Antibody Fv design against Mycobacterium tuberculosis ATP synthase epsilon chain

The starting design is an antibody Fv that sits across strands and an adjoining loop of the epsilon chain of Mycobacterium tuberculosis ATP synthase. All structures and binding outcomes here are computed predictions, not measurements.

Target: AELNVEIVAVDRNIWSGTAKFLFTRTTVGEIGILPRHIPLVAQLVDDAMVRVEREGEKDLRIAVDGGFLSVTEEGVSILAESAEFESEIDEAAAKQDSESDDPRIAARGRARLRAVGAID

Starting design: VH: QVQLQESGPGLVKPSQTLSLTCSFSGFSSFDILYGFGWIRQPSGKGLEWLAYILHPDLTLYNPSLKSRLTISKDTSKNQVSLKITSVTAADTAVYFCARVRLLTAYYWGQGTLVTVSS VL: DIQMTQSTSSLSASVGDRVTITCRASQRIGIFLAWYQQKPGKAVKLLIYYASNLHSGVPSRFSGSGSGTDYTLTISSLQQEDFATYFCQQTDRAPFTFGQGTKLEIK

In silico complex, binder last:
Amino acid sequence: AELNVEIVAVDRNIWSGTAKFLFTRTTVGEIGILPRHIPLVAQLVDDAMVRVEREGEKDLRIAVDGGFLSVTEEGVSILAESAEFESEIDEAAAKQDSESDDPRIAARGRARLRAVGAID
Amino acid sequence: QVQLQESGPGLVKPSQTLSLTCSFSGFSSFDILYGFGWIRQPSGKGLEWLAYILHPDLTLYNPSLKSRLTISKDTSKNQVSLKITSVTAADTAVYFCARVRLLTAYYWGQGTLVTVSS
Amino acid sequence: DIQMTQSTSSLSASVGDRVTITCRASQRIGIFLAWYQQKPGKAVKLLIYYASNLHSGVPSRFSGSGSGTDYTLTISSLQQEDFATYFCQQTDRAPFTFGQGTKLEIK
């Protein structure tokens, strides 16, 4: 069985495809979504990273800003204010941002560091 | 059943503000990827995307109209509104509201004609 | 901005014909393309989303294909009710631009 995944930012479609598993962190805890998961809606943490595991392919890792997660019988969807693939991230810039006095910039930096695997 | 109905002034004079309202019903999904939008079509011409409003209050505007656009939603009235300031003859068009998912207009209203004329 | 080009503005065909309408993006948009049908006095209808997915209720004679920059909408056996103007739209990233349309006239 496969999980349908749709990830959308306000100004662009990010990714649509099938996966075996999706993992992320919500305001009430970490969550993993398998095919046929029960319905839910959740807000992602400010420094969220979304991991999409696919059959026979490298995991997708996506830094998400301002995200919401929705699970239905048909799959899982994420809507975000912005999102960046691991491959789009400058790790040095993300590290600098993570040390910012501005909480929004710091959270975005941590999300990007998680996406590239530099933290947690 | 999804229903969308546009309401507008019909005729607007140049330099005034154009206000449009879309009444919606028949939506039972709380899918966060659903939103609303406005698209317009001048007579005999192509379609032009104007604005989206997505859950909860995420808005996006066509930069070609710059800051002249404001989209808003009033869930208590089941309405979405669009305002266009400082209109000119170039704003004469049929205006459509749409139910949007995946940044795609899944359901459209029949449209309302707005003419900008002195 | 991504410009969408439908090189044919008008074409004529007979009932039963196979009809192909093309659309080209000025930049790579992957699968993020939609096709719409517009008839005078009627609400615009979504036909195809994500380049090839048929929207619910759309007849199976409609199909879409393409990836990258070149896309086609195909009507496998044209029916009387298919007289309309067809638009493509890129849905990859804002501004979400449309092609200029292809008017299909039934002979």
């Amino acid at each position: 069985a496969e999980l349908n995944v749709e990830i959308v930012a306000v100004d662009r479609n990010i990714w649509s495809g099938t996966a075996k598993f999706l993992f992320t962190r919500t305001t009430v805890g970490e969550i993993g979504i398998l095919p046929r998961h029960i319905p839910l809606v959740a807000q992602l943490v400010d420094d969220a990273m979304v991991r999409v595991e696919r059959e026979g392919e490298k995991d997708l890792r996506i830094a998400v800003d301002g995200g919401f997660l929705s699970v239905t019988e048909e799959g899982v969807s994420i809507l975000a204010e912005s999102a960046e693939f691991e491959s789009e991230i400058d790790e040095a810039a993300a590290k600098q941002d993570s040390e910012s006095d501005d909480p929004r910039i710091a959270a975005r930096g941590r999300a990007r560091l998680r996406a590239v695997g530099a933290i947690d | 059943q999804v229903q969308l109905q546009e309401s507008g002034p019909g005729l607007v004079k140049p330099s005034q503000t154009l206000s449009l309202t879309c009444s919606f019903s028949g939506f039972s999904s709380f899918d966060i990827l659903y939103g609303f939008g406005w698209i317009r079509q001048p007579s005999g011409k192509g379609l032009e995307w104007l604005a989206y409003i997505l859950h909860p209050d995420l808005t996006l505007y066509n930069p070609s109209l710059k800051s002249r656009l404001t989209i808003s939603k009033d869930t208590s009235k089941n309405q979405v509104s669009l305002k266009i300031t400082s209109v000119t003859a170039a704003d004469t068009a049929v205006y459509f509201c749409a139910r949007v998912r995946l940044l795609t207009a899944y359901y459209w209203g029949q449209g309302t004609l707005v003419t900008v004329s002195s | 901005d991504i410009q969408m080009t439908q090189s044919t503005s008008s074409l004529s065909a007979s009932v039963g014909d196979r009809v192909t309408i093309t659309c080209r993006a000025s930049q790579r948009i992957g699968i993020f393309l939609a096709w719409y049908q517009q008839k005078p006095g009627k609400a615009v209808k979504l036909l195809i989303y994500y380049a090839s997915n048929l929207h619910s209720g759309v007849p199976s004679r409609f199909s879409g294909s393409g990836s990258g920059t070149d896309y086609t909408l195909t009507i496998s056996s044209l029916q009387q009710e298919d007289f309309a103007t067809y638009f493509c739209q890129q849905t990859d990233r804002a501004p979400f631009t449309f092609g200029q349309g292809t008017k299909l006239e039934i002979k």

Binder residues carry H: for the heavy chain or L: for the light chain, and target residues have no prefix. Numbering is sequential along each chain.

In CDR-H1, H:I32 rests against V41 and F68, and H:L33 against S77 and L79. CDR-H2 covers V10, D11, F68, L79 and E81. In CDR-H3, H:R101 forms a salt bridge with E6, while H:L102 and H:L103 lie over E6, V8, R12 and N13. The light chain gathers around D11 to N13 and S16, with backbone hydrogen bonds from L:T91 and L:D92 to N13 and from L:A94 to D11. Each mutant is made from, and compared with, the working design, meaning the best so far.

1. H:L54F, in CDR-H2, is slightly favored by the calculation. Phenylalanine touches V10 and L79 as leucine does, and its larger ring may cover this hydrophobic patch more fully. Elsewhere H:L103 gains V10 and H:P56 leaves F68. The substitution enters the working design.

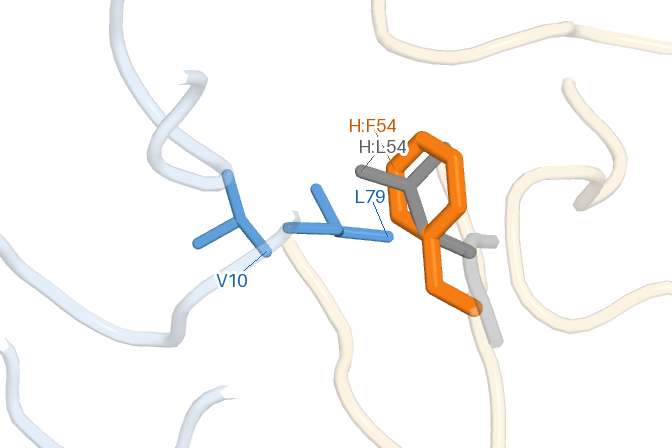
H:L54F beside V10 and L79, with the old side chain gray, the new one orange and target residues blue. In every panel, a dashed line is a polar contact in that particular model; the text counts only contacts that most of the models share.

2. The calculation favors L:F32Y, in CDR-L1. The ring stays against N13 and S16 and gives up W15, while the residue gains hydrogen bonds to the side chain and backbone of S16. A hydroxyl plausibly suits this polar edge of the site. This mutant becomes the working design.

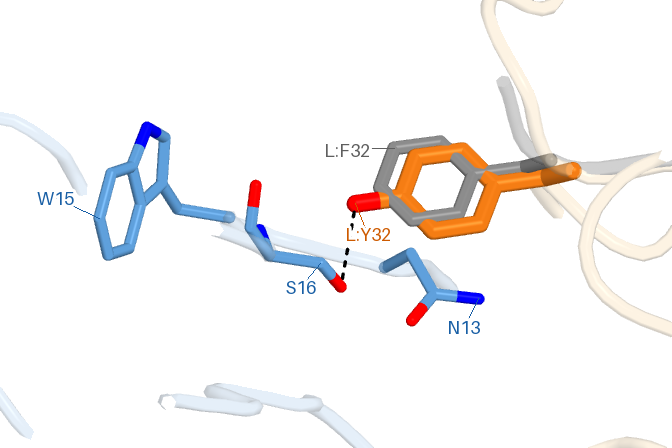
L:F32Y with target residues N13, W15 and S16.

3. H:H55I, in CDR-H2, is disfavored. Neither side chain holds a lasting contact with the target here. Nearby, H:L58 shifts from E81 to L79 and H:P56 regains F68, but these changes do not clearly explain the result. Histidine stays.

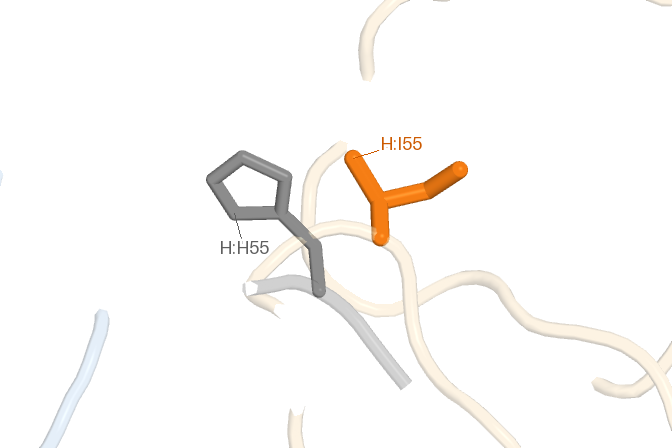
H:H55I, with no target residue near enough to draw.

4. Together, H:L33Y, L:Y32H and L:F96R are strongly disfavored by the calculation. In the working design, H:L33 meets S70 and S77, L:Y32 bonds to S16, and L:F96 in CDR-L3 leans on D11. The mutant cannot be placed reliably on the target, so its contacts are unknown and no single substitution can be blamed.

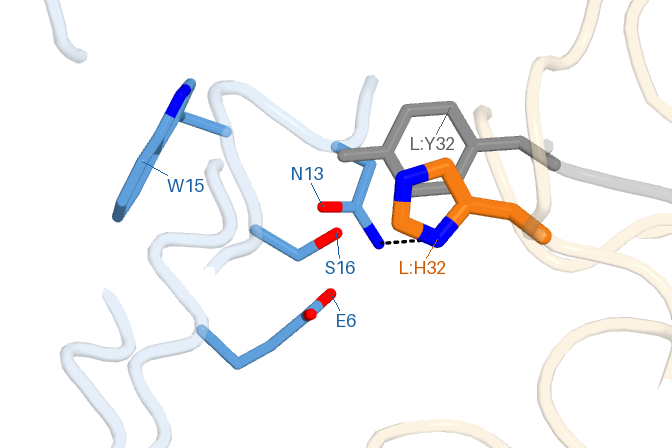
L:Y32H with target residues E6, N13, W15 and S16.

5. H:L33W, in CDR-H1, is strongly disfavored. Tryptophan keeps S70 and S77, reaches T72 and adds a hydrogen bond to S70, while H:L103 loses V10. The added contacts do not help, perhaps because the bulky indole alters how the heavy chain seats.

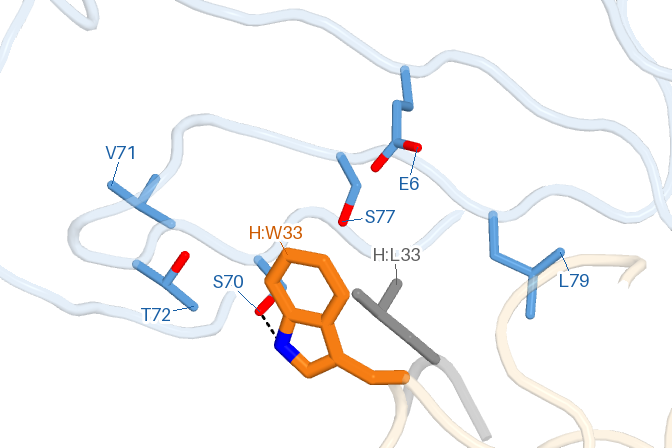
H:L33W among E6, S70, V71, T72, S77 and L79.

6. The calculation disfavors L:Y50T, in CDR-L2. Tyrosine lies against E6 in the working design and hydrogen bonds to it, whereas threonine makes no lasting target contact. It is probably too short to reach the carboxylate.

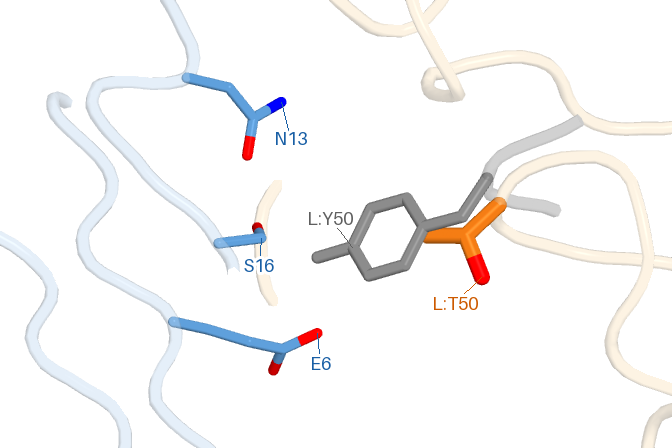
L:Y50T with target residues E6, N13 and S16.

7. L:Y50R, at the same position, is also disfavored. Arginine replaces the hydrogen bond to E6 with a salt bridge, but H:R101 loses its own bridge to E6, and the CDR-H3 leucines lose L79 and V10. The new charge seems to compete for a partner that is already taken. Tyrosine stays.

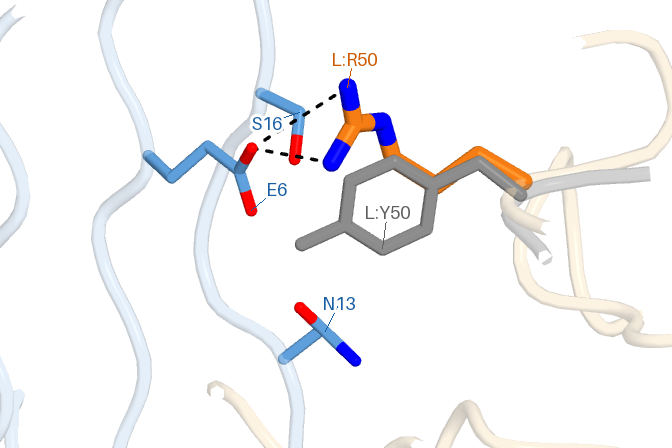
L:Y50R with target residues E6, N13 and S16.

8. H:L102R, in CDR-H3, is strongly disfavored by the calculation. Leucine touches E6, V8 and L79, while arginine leaves the hydrophobic pair and forms salt bridges with E6 and E74. CDR-H1 contacts also rearrange. A long, charged side chain may draw the loop toward the acids at the expense of the surrounding fit.

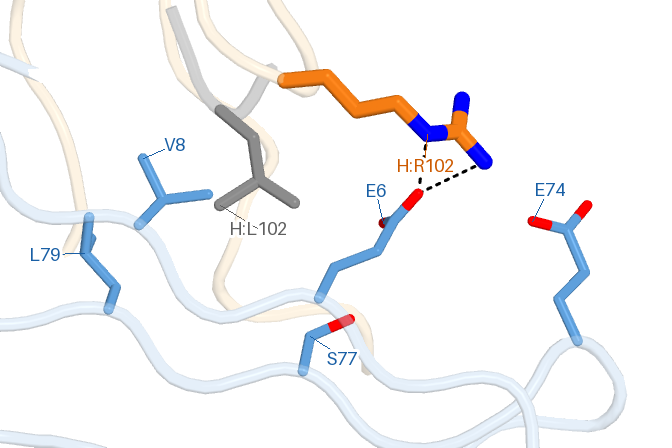
H:L102R among E6, V8, E74, S77 and L79.

9. The mutant combining H:P56W, H:L60R and H:L103M is strongly disfavored. In CDR-H2, tryptophan gains V41 and F68, and arginine adds a salt bridge and a hydrogen bond to E81. In CDR-H3, methionine keeps V10 but gives up V8 and R12. Either that loss or the added bulk could be responsible.

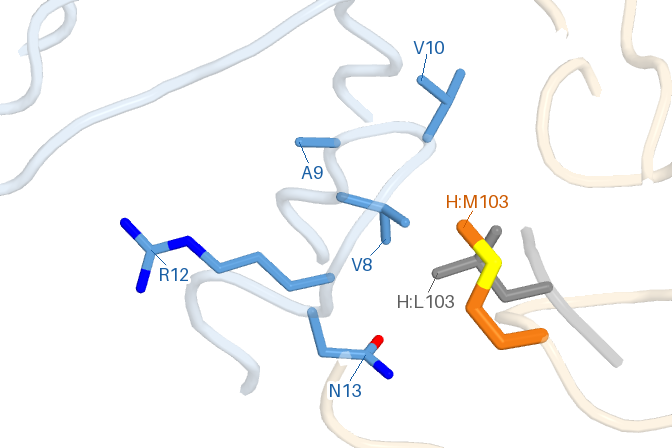
H:L103M beside V8, A9, V10, R12 and N13.

10. H:H55I, H:L60A and H:V100A are favored as a set. H:I55 now touches F68, as does H:L58. H:A60 keeps V10 and D11 with a smaller side chain, and position H:100 in CDR-H3 stays off the target. Since H:H55I alone is disfavored, one or both alanines probably matter, perhaps by letting the loops settle differently. All three join the working design.

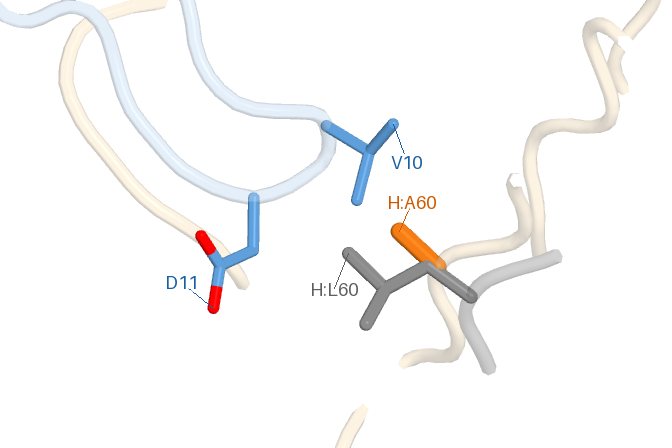
H:L60A beside V10 and D11.

11. With H:D31N, in CDR-H1, the calculation is essentially unchanged. Neither aspartate nor asparagine steadily engages the target, so this charge appears to matter little. The working design keeps aspartate.

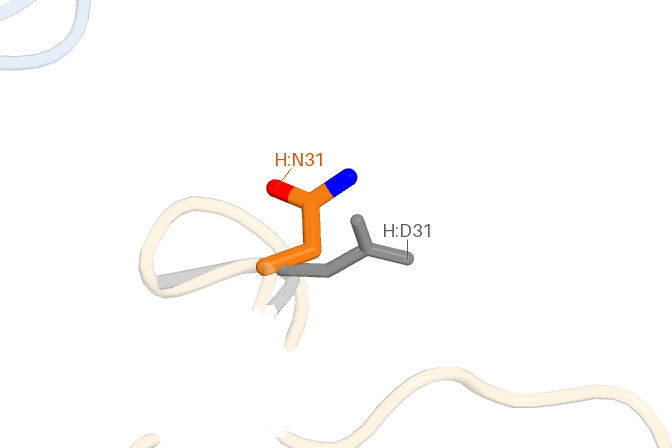
H:D31N, with no target residue close enough to show.

12. H:F54V is strongly disfavored by the calculation. Valine retains L79 but no longer reaches V10, and neighboring H:I55 comes away from F68. Given the slight preference for phenylalanine over leucine, this CDR-H2 position seems to need a hydrophobic side chain large enough to span V10 and L79.

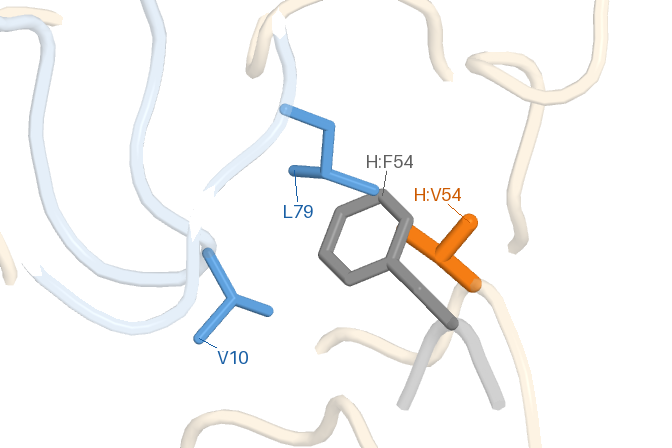
H:F54V beside V10 and L79.

13. The reversion L:Y32F is neither favored nor disfavored. The hydrogen bonds to S16 disappear, the ring regains W15, and L:Y50 picks up S16. This tempers the reading of mutant 2: the hydroxyl's benefit appears to depend on the rest of the design. Tyrosine is retained.

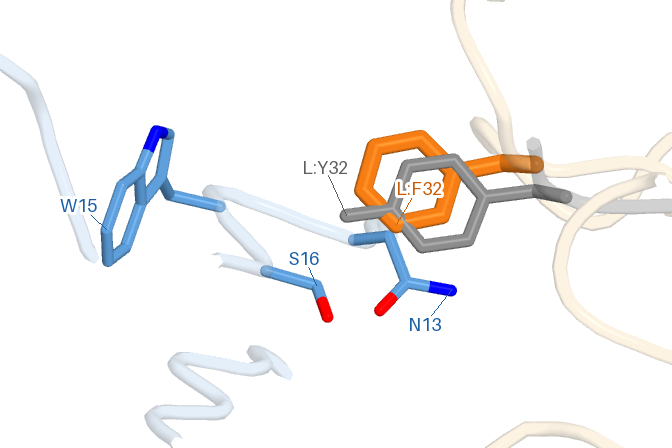
L:Y32F with target residues N13, W15 and S16.

14. H:L102N comes out about level with the working design. Asparagine trades leucine's packing against E6, V8 and L79 for hydrogen bonds to E6 and N13, which may compensate. Lost hydrophobic contact alone is therefore unlikely to explain the arginine result in mutant 8. Leucine stays.

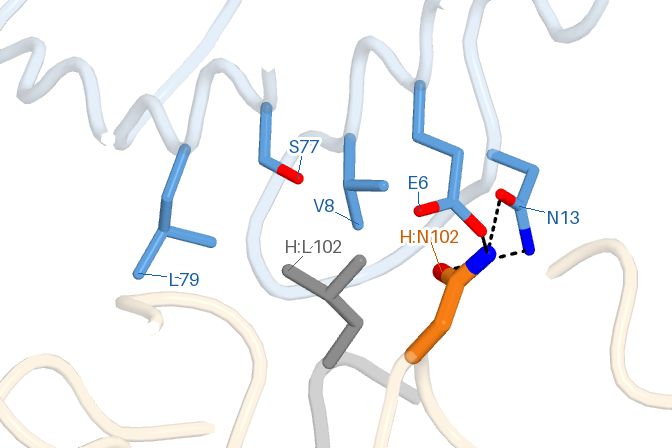
H:L102N among E6, V8, N13, S77 and L79.

15. H:L33I, H:L102K and L:A94N together are disfavored by the calculation. Isoleucine exchanges S70 for L79, lysine forms a salt bridge with E6 but leaves V8 and L79, and asparagine adds a hydrogen bond to D11. L:Y50 loses its hydrogen bond to E6. Competition for E6 is again plausible, though the lysine's effect is not isolated.

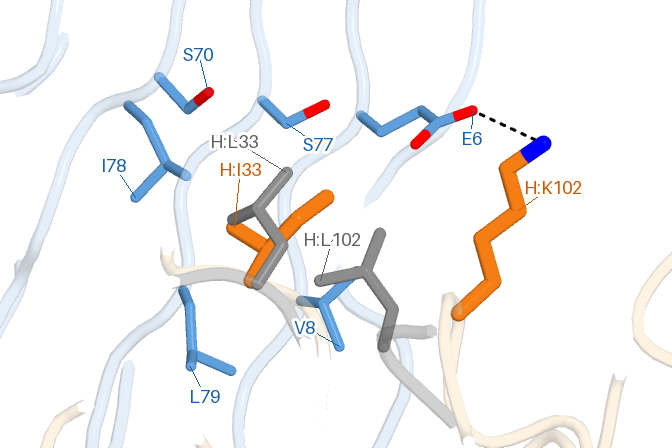
H:L102K and H:L33I with E6, V8, S70, S77, I78 and L79.

16. The calculation disfavors L:Y32R. Arginine hydrogen bonds to N13 and S16, but lacks tyrosine's packing against S16 and its bond to that backbone. The H:R101 salt bridge to E6 is also lost. As phenylalanine is tolerated here, an aromatic ring seems more important than hydrogen bonding.

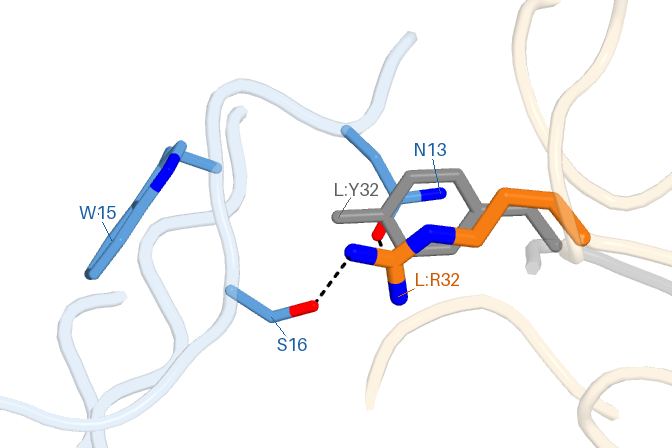
L:Y32R with target residues N13, W15 and S16.

17. H:F30D and H:D31N in CDR-H1, with H:Y106D in CDR-H3, make no appreciable difference. None of these positions holds a lasting target contact before or after, which may be why such changes in chemistry are tolerated. They are not carried forward.

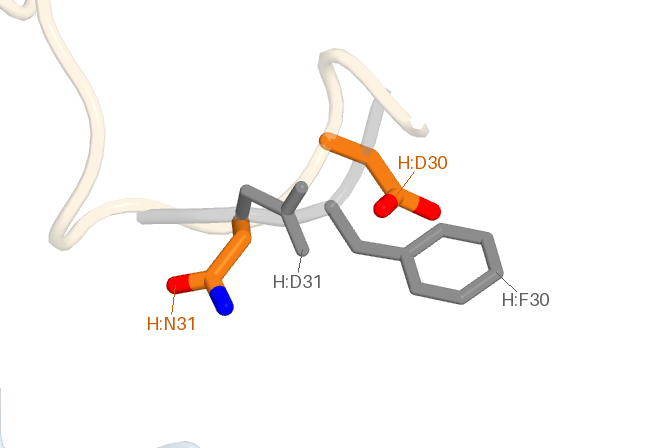
H:F30D and H:D31N, with no target residue near enough to draw.

18. The combination of H:L103M, L:Y32I and L:R93D is disfavored. Methionine keeps V8 and V10 but loses R12 and N13, and isoleucine loses S16 entirely. L:D93, in CDR-L3, only grazes D11 and R12, forming no salt bridge with the arginine. Thinner coverage of this stretch is a likely cause, but it cannot be assigned to one substitution.

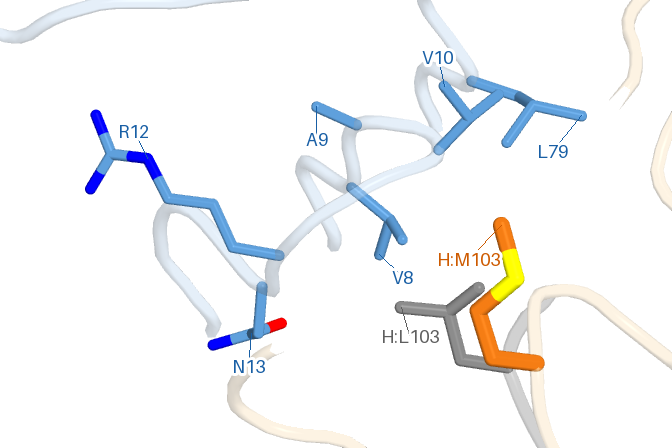
H:L103M among V8, A9, V10, R12, N13 and L79.

19. For H:I55H, H:P56A and L:D92Y together, the calculation is about neutral. Histidine touches F68 as isoleucine does, and H:A56 joins it. L:Y92 preserves the main-chain hydrogen bond with N13, which needs no particular side chain. The working design is unchanged.

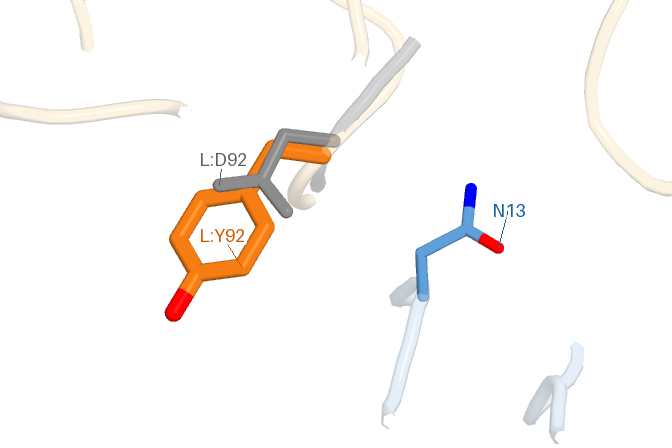
L:D92Y beside target residue N13.

The best design overall is mutant 10, which carries H:L54F, H:H55I, H:L60A, H:V100A and L:F32Y. The calculation strongly favors it over the start, and its interface is predicted with confidence.

Final design: VH: QVQLQESGPGLVKPSQTLSLTCSFSGFSSFDILYGFGWIRQPSGKGLEWLAYIFIPDLTAYNPSLKSRLTISKDTSKNQVSLKITSVTAADTAVYFCARARLLTAYYWGQGTLVTVSS VL: DIQMTQSTSSLSASVGDRVTITCRASQRIGIYLAWYQQKPGKAVKLLIYYASNLHSGVPSRFSGSGSGTDYTLTISSLQQEDFATYFCQQTDRAPFTFGQGTKLEIK

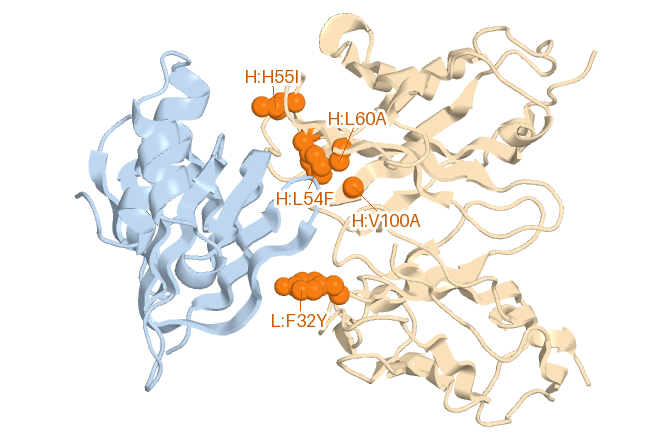
The final complex, with the target pale blue, the binder pale orange and side chains that differ from the start as orange spheres.

Against this target, the predictions favor hydrophobic heavy-chain cover over V8, V10, F68 and L79. The clearest preference is a large side chain at H:54, with phenylalanine slightly ahead of leucine and far ahead of valine. H:I32, H:I55 and H:L58 surround F68, and leucine remains the best-supported choice at H:33 and H:103, although H:103 is changed only in combinations. H:102 accepts leucine or asparagine. The alanines at H:60 and H:100 are supported only as a set with H:I55.

On the polar side, the predictions favor an aromatic ring at L:32 against N13 and S16, and H:R101 with L:Y50 at E6. The final design also keeps the CDR-L3 backbone bonds to D11 and N13. The calculation argues against tryptophan at H:33, a short side chain at L:50, arginine at L:32, and extra positive charge near E6 from L:50 or H:102. A new salt bridge or hydrogen bond tends not to improve predicted binding here when it displaces existing contacts.